Biochemist: The target is a bacterial acylphosphatase, a small enzyme that hydrolyses acyl phosphates. The site is a mostly helical surface, and the binder is a nanobody.

The target sequence is MSRVKLRIRGRVQGVGFRHFARLEAEKYGLVGHTKNRIDGSVEIEVQGDKTSIQSFIGAMHIGPGYAEVGSVEITEIEENPYEKTFRVIF

The starting binder is DVQLQESGGGLVQAGGSLRLSCAASGSISSMLGVGWWRQAPGKEREFVARILALGVKDLADSVKGRFTISIDSAENTLALQMNRLKPEDTAVYYCFAVRNRIYWGQGTQVTVSS

Co-folded model of the target and the binder:
Amino acid sequence: MSRVKLRIRGRVQGVGFRHFARLEAEKYGLVGHTKNRIDGSVEIEVQGDKTSIQSFIGAMHIGPGYAEVGSVEITEIEENPYEKTFRVIF
Amino acid sequence: DVQLQESGGGLVQAGGSLRLSCAASGSISSMLGVGWWRQAPGKEREFVARILALGVKDLADSVKGRFTISIDSAENTLALQMNRLKPEDTAVYYCFAVRNRIYWGQGTQVTVSS
Repeated sequence: MSRVKLRIRGRVQGVGFRHFARLEAEKYGLVGHTKNRIDGSVEIEVQGDKTSIQSFIGAMHIGPGYAEVGSVEITEIEENPYEKTFRVIF
Repeated sequence: DVQLQESGGGLVQAGGSLRLSCAASGSISSMLGVGWWRQAPGKEREFVARILALGVKDLADSVKGRFTISIDSAENTLALQMNRLKPEDTAVYYCFAVRNRIYWGQGTQVTVSS
């Protein structure tokens, strides 16, 4: 198990990105959360199987139909063993 | 850098089939994701199909059951088999691949006549 933080920049707010991220995370059995940041980026913390996280990262670069992903920054972070769902923070 | 080249587009009657190919300069099987988007004139681009790491496939609802996406590791190509084509499938089809970022091909035109 591992946990990563993604910071996604581009035209990524107001385009359904957080909902897309939740659906992708649920598809791969990943837990964590996503939120919009004031600077226009989307932040995601995602935890689970390392290979499932790789698929999730691939999906984040692709994005939903109206998004234009410019960059995806990835940082390894400490696991949270009690987290059971993937949440959108509004 | 990853360079991508689409081929196989063309004009076809409704109900027909086409097979698109995408050749890549890097190993397709090692990418975080590969797939196809399309864009019809005057419309937003639309997701068609993808294969993510570990071979996980996903297709848009509008093409499920008609389109198949596959990788030929020996030829290092990505393919999109398009069956039972409809006029609404008319678009420029773009191959994409993800490594450190997303890379796009130049596109190939598919035109489905009624």

Structural biologist: Every structure and effect discussed here is a model's prediction, plausible but unverified. Numbering runs sequentially along each chain, without an antibody scheme. The site includes the target's E24, K27 and Y28, and a helical stretch from T51 to I62. The binder meets it with all three CDRs and some framework.

Biochemist: Is predicted binding enhanced by R50T/R101D?

Structural biologist: No, greatly diminished. The binder's R50, in CDR2, starts out salt-bridged to target E24 and resting against I62, though close to the like-charged K27. R101, in CDR3, only grazes target H61. The variant cannot be placed reliably. Threonine's lack of reach and charge is a plausible cause, but the edits are not separated.

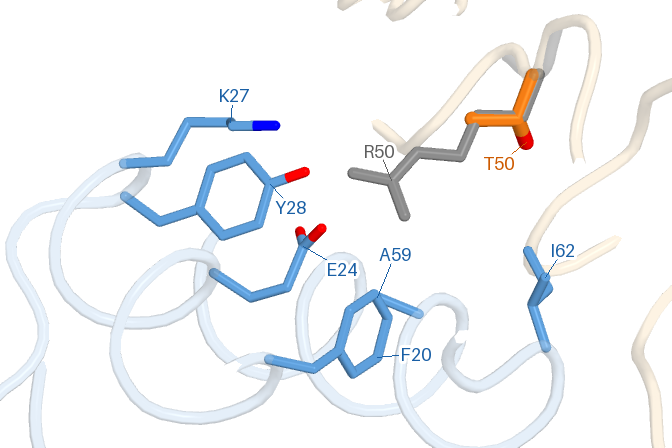
R50T laid onto the earlier pose near target E24, K27 and I62, with the old side chain gray, the new one orange and target residues blue. Here and below, any dashes link polar atoms that lie close in one sampled model; the text counts only contacts that most of the models share.

Biochemist: Gain, loss or no change from V56A/D58V?

Structural biologist: A predicted loss. In CDR2, A56 gives up valine's faint contact with target Y28, and V58 only brushes target K27, with which aspartate forms a salt bridge. Losing that charge pair seems the likelier cost.

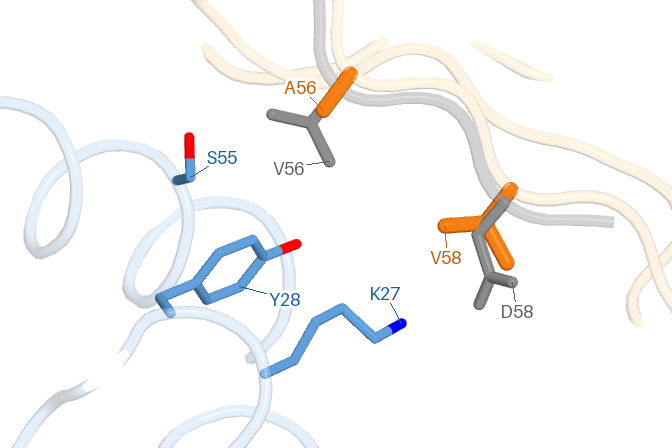
V56A/D58V with target K27, Y28 and S55.

Biochemist: Does R50H/L54I/V98I reduce the binder's affinity?

Structural biologist: Yes, predicted affinity falls sharply. No dependable pose emerges. Before the edits, CDR2's L54 lies against target T51 and CDR3's V98 against target H61. Both swaps are conservative, whereas histidine, shorter than arginine and mostly neutral, is a poor partner for target E24. That makes R50H a suspect, without proof.

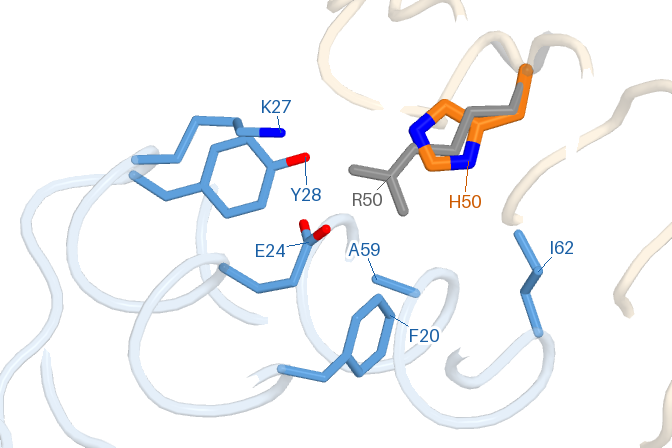
R50H laid onto the earlier pose, with target E24, K27 and I62.

Biochemist: Evaluate the effect of L52M on affinity.

Structural biologist: No discernible effect is predicted. This CDR2 side chain still covers target S55, G58 and A59, trading Y28 for I62, while the binder's L32 picks up target G58. One hydrophobic arrangement apparently matches the other, so the starting binder remains the current lead.

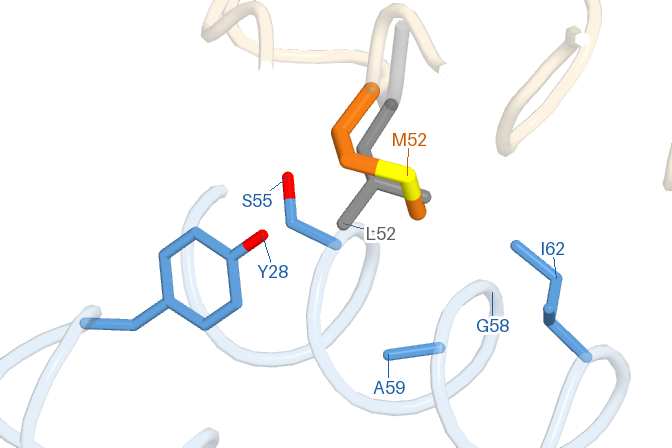
L52M with target Y28, S55, G58, A59 and I62.

Biochemist: Does A53V enhance binding?

Structural biologist: No, modelled binding is essentially unaltered. In CDR2, alanine hardly reaches target S55, while valine sits against both Q54 and S55. The added contact brings no evident benefit, and the edit is not kept.

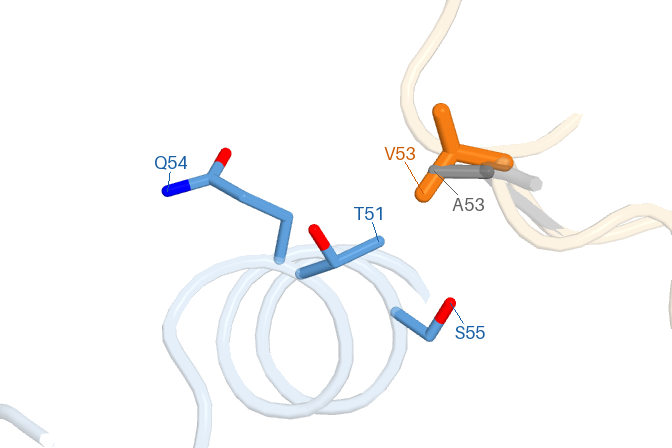
A53V with target T51, Q54 and S55.

Biochemist: Is V56E a gain, a loss or no change?

Structural biologist: A predicted gain. Glutamate lies against target Y28, which valine only skims, and the binder's A53 settles against target Q54. The longer side chain probably reaches the ring better while keeping its charged tip exposed. This design becomes the current lead.

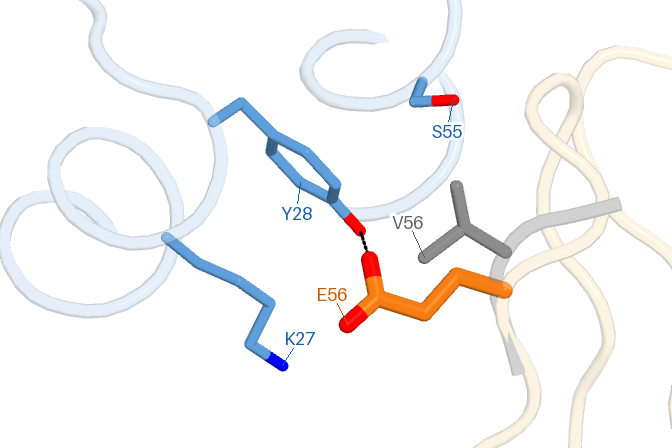
V56E with target K27, Y28 and S55.

Biochemist: Does adding L52M/A53V/L54G reduce affinity?

Structural biologist: No, predicted affinity increases. M52 again exchanges target Y28 for I62, and V53 lies against target Q54 and S55. G54 sheds leucine's packing on target T51, S52 and S55 but retains the backbone hydrogen bond to S55. Elsewhere, the binder's D58 regains its bridge to target K27, and L32 and V98 add packing, while R50 leaves target I62 and N100 loses a backbone hydrogen bond to target H61.

Glycine may let CDR2 settle differently. The other two edits are individually neutral in the starting binder, but L54G is never seen alone, so credit belongs to the set. All three join the current lead.

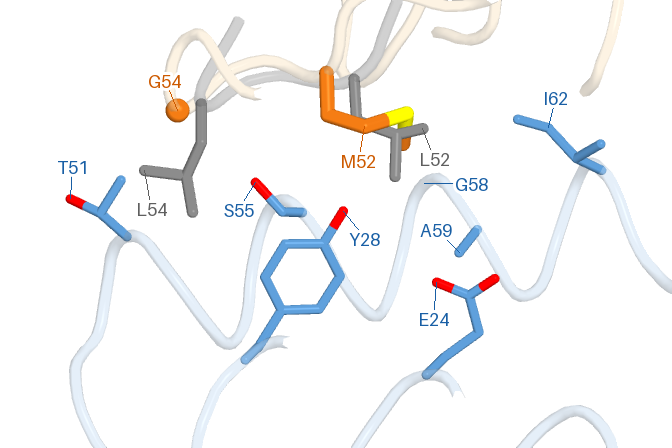
L52M and L54G with target Y28, T51, S55, G58, A59 and I62.

Biochemist: What effect does G33A have on affinity?

Structural biologist: Nothing discernible in the model. The new CDR1 methyl just reaches target I62, where glycine has no lasting contact. Meanwhile, the binder's M52 and V98 come off I62, and G54 loses its bond to target S55. These shifts do not explain the even result.

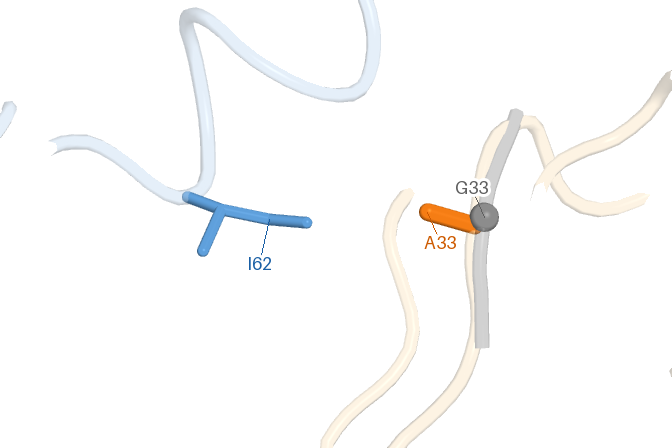
G33A with target I62.

Biochemist: Is binding enhanced by R50K/E56P/V98I?

Structural biologist: No, it is predicted to be far weaker. The variant has no trustworthy pose. Lysine keeps the charge facing target E24 but lacks arginine's broad hydrogen-bonding head. Proline cannot make E56's side-chain hydrogen bond to target S55 and constrains the loop. Isoleucine adds bulk against target H61 and I62. Any of these could contribute.

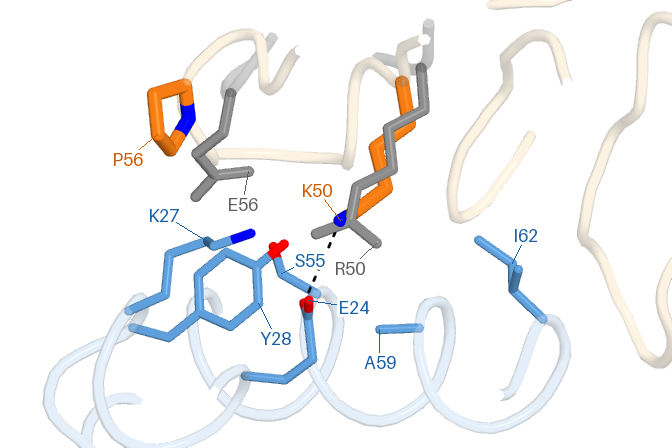
R50K and E56P with target E24, K27, Y28 and S55.

Biochemist: Gain, loss or no change from I102L?

Structural biologist: No predicted change. In CDR3, isoleucine rests on target I62, whereas leucine merely brushes target H61. That particular isoleucine contact seems dispensable, and the current lead stands.

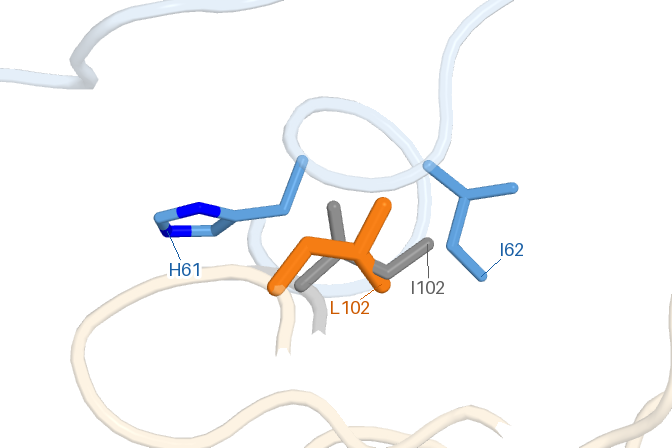
I102L with target H61 and I62.

Biochemist: Does L32N/N100Q reduce affinity?

Structural biologist: Yes, computed affinity drops steeply. CDR1's L32 covers target Q54, I57 and G58, and asparagine replaces that with a hydrogen bond to Q54's backbone. The binder's V98 also slips off target I62. Position 100, in CDR3, only grazes target H61 either way, so lost hydrophobic cover at 32 is the likelier explanation.

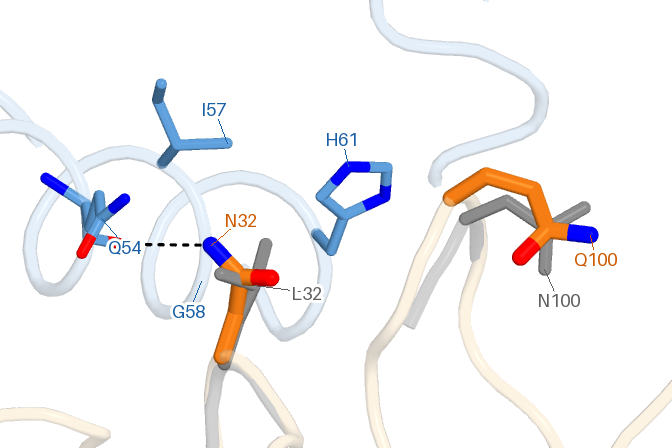
L32N/N100Q with target Q54, I57, G58 and H61.

Biochemist: Evaluate F96L/I102M.

Structural biologist: Predicted affinity increases. In CDR3, the smaller L96 keeps its contact with target I62, and M102 spans both H61 and I62. The binder's D58 adds packing against target K27, while framework W37 leaves target G65 and M52 leaves I62. Flexible aliphatic chains may fit this patch better, though neither edit can be credited alone. Both enter the current lead.

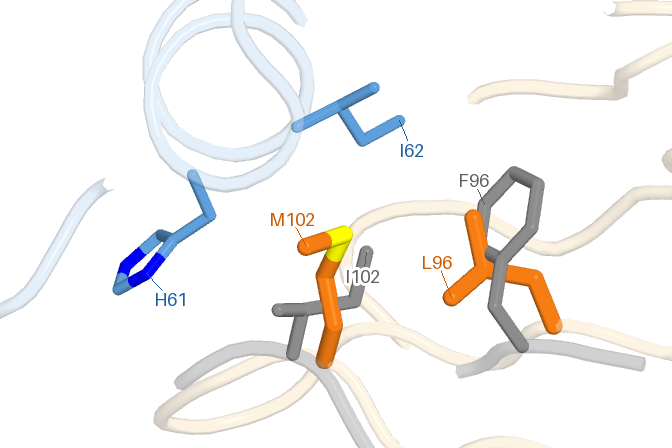
F96L/I102M with target H61 and I62.

Biochemist: Is binding enhanced by D58R?

Structural biologist: No, the model has it greatly diminished. Arginine forms a salt bridge with target E24 and still lies along K27, but now faces it with a like charge. The binder's E56 also moves its hydrogen bond from target S55 to Y28. The new bridge apparently cannot repay turning attraction to K27 into repulsion.

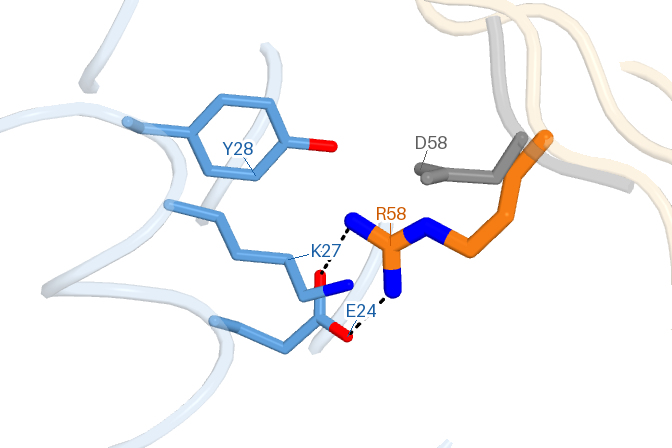
D58R with target E24, K27 and Y28.

Biochemist: Gain, loss or no change with E56M/M102F?

Structural biologist: A large predicted loss. The model finds no convincing placement. Methionine cannot reproduce E56's hydrogen bond to target S55, and a rigid ring at 102 may crowd target H61 and I62. The two possibilities cannot be told apart.

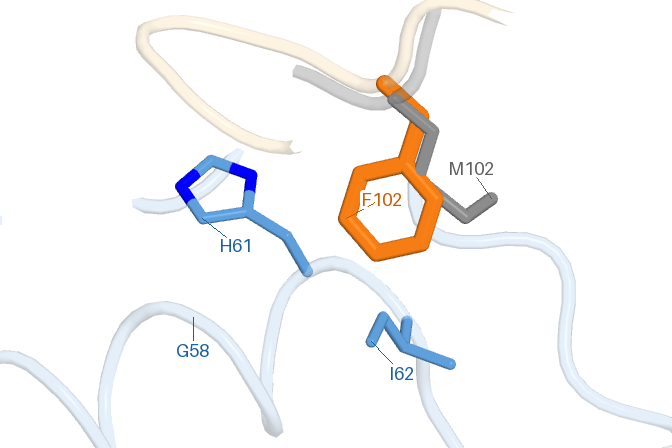
M102F laid onto the earlier pose, with target G58, H61 and I62.

Biochemist: Does R50Y/V98K reduce affinity?

Structural biologist: Yes, modelled affinity decreases greatly. The binder also sits differently. R50's bridge to target E24 and hydrogen bond to Y28 vanish, with tyrosine lying on target H61 and I62 instead. K98 still touches I62, but leaves H61 and hydrogen-bonds to the target backbone at I62, G65 and A67. Those new bonds seem a poor exchange for the original arrangement.

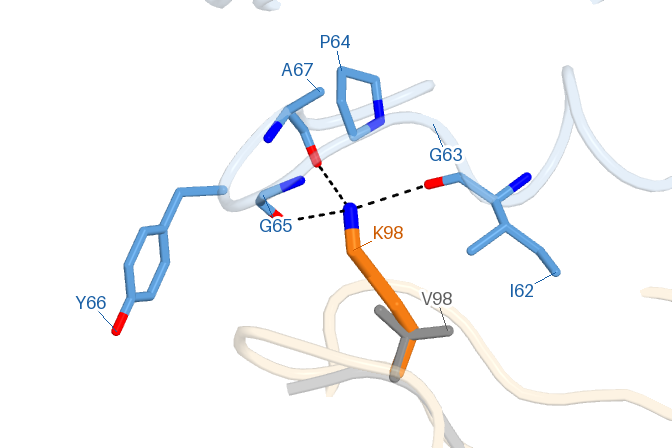
V98K, with the old binder laid onto the new pose, near target I62, G65 and A67.

Biochemist: Evaluate the effect of D58M/R99D.

Structural biologist: Predicted affinity decreases substantially. M58 loses the bridge to target K27 and scarcely reaches it. The binder's E56 takes over that bridge and moves its hydrogen bond from target S55 to Y28, seemingly without compensating. CDR3's position 99 only skims target H61 before and after, although its charge reversal could also matter.

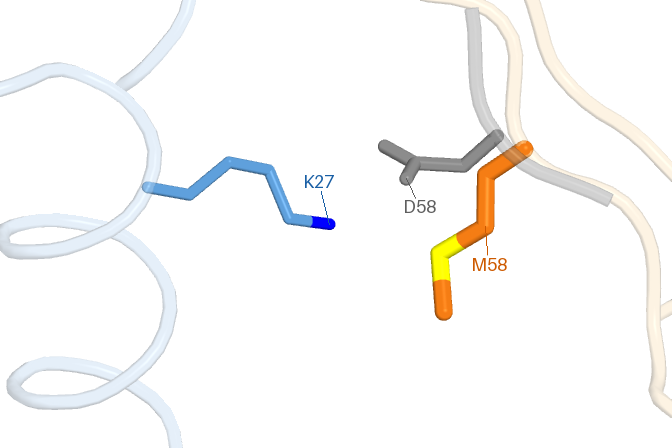
D58M with target K27.

Biochemist: Does R101A enhance binding?

Structural biologist: No, predicted binding is essentially unaltered. Either side chain makes only glancing contact with target H61, so this arginine seems unnecessary. That points further toward R50T in the earlier R50T/R101D design, though aspartate need not behave like alanine.

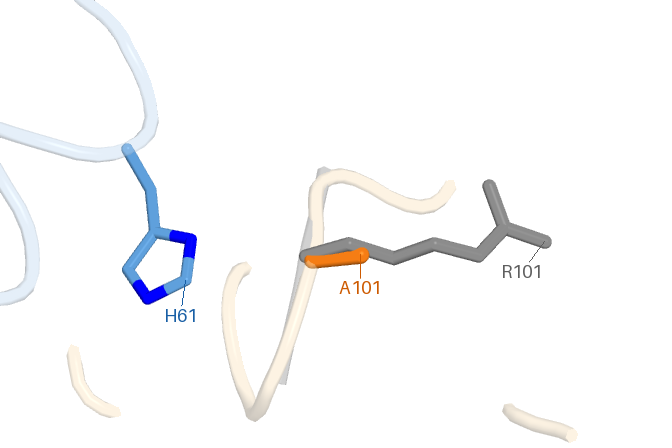
R101A with target H61.

Biochemist: Gain, loss or no change from R50Y/L96W?

Structural biologist: A heavy predicted loss. The variant has no reliable pose. Tyrosine cannot form R50's salt bridge with target E24, and tryptophan may be too bulky where L96 meets target I62.

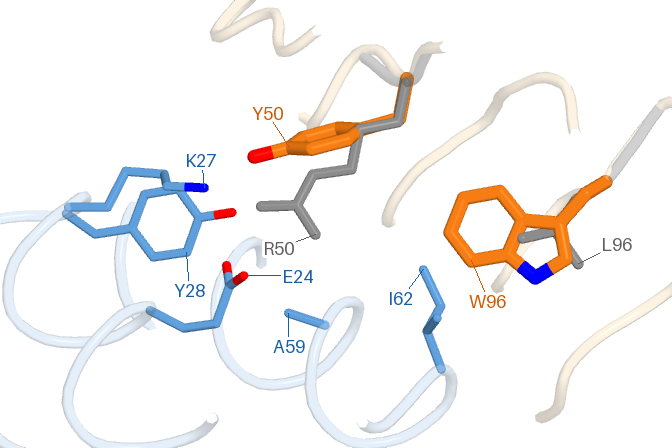
R50Y/L96W laid onto the earlier pose, with target E24, Y28 and I62.

Biochemist: Does D58L reduce affinity?

Structural biologist: Yes, affinity is predicted to decrease. Leucine is near aspartate in size but uncharged, and it hardly meets target K27. The binder's E56 again turns to K27 and Y28, abandoning target S55. This lone edit supports the inference that the negative charge at 58 matters.

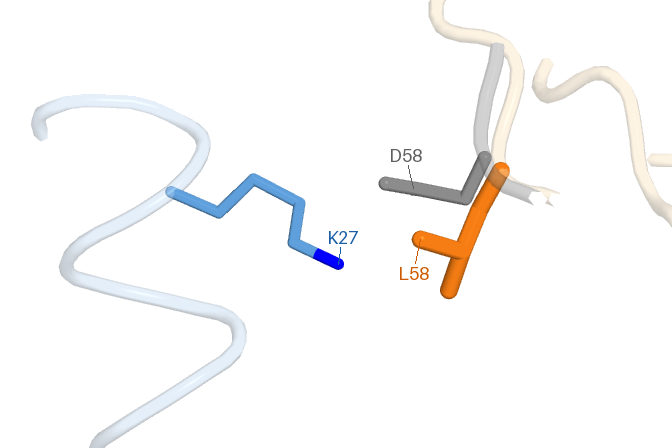
D58L with target K27.

Biochemist: Which design is best overall?

Structural biologist: The current lead, carrying L52M/A53V/L54G/V56E/F96L/I102M. It is predicted to bind far better than the start, and its interface is modelled with confidence.

Its sequence is DVQLQESGGGLVQAGGSLRLSCAASGSISSMLGVGWWRQAPGKEREFVARIMVGGEKDLADSVKGRFTISIDSAENTLALQMNRLKPEDTAVYYCLAVRNRMYWGQGTQVTVSS

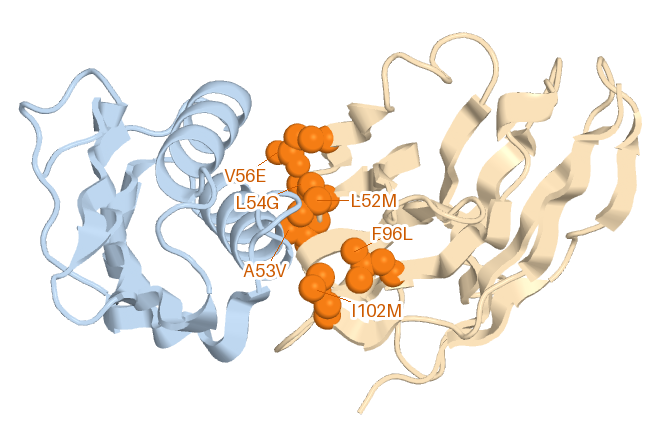
The final complex, with the target pale blue, the binder pale orange and side chains that differ from the start as orange spheres.

Biochemist: What does this target want from a binder?

Structural biologist: The predictions favor complementary charges in CDR2: the binder's R50 against target E24 and Y28, and D58 against target K27. The case for D58 is firmer, since lone replacements fare worse. Every R50 replacement fares far worse, but always alongside other edits. At binder position 56, they favor glutamate, lying against target Y28 and hydrogen-bonding to S55.

They also favor hydrophobic cover along the target helix. The binder's L32 covers Q54, I57 and G58, while M52, V53 and G54, adopted together, fit around S55. Binder L96, V98 and M102 gather on the target's H61 and I62 patch, with framework W37 also against I62.

They argue against a positive or hydrophobic side chain at binder position 58 and against replacing R50. More tentatively, since these edits come in combinations, they disfavor polar residues at 32 or 98, proline or methionine at 56, tryptophan at 96 and phenylalanine at 102.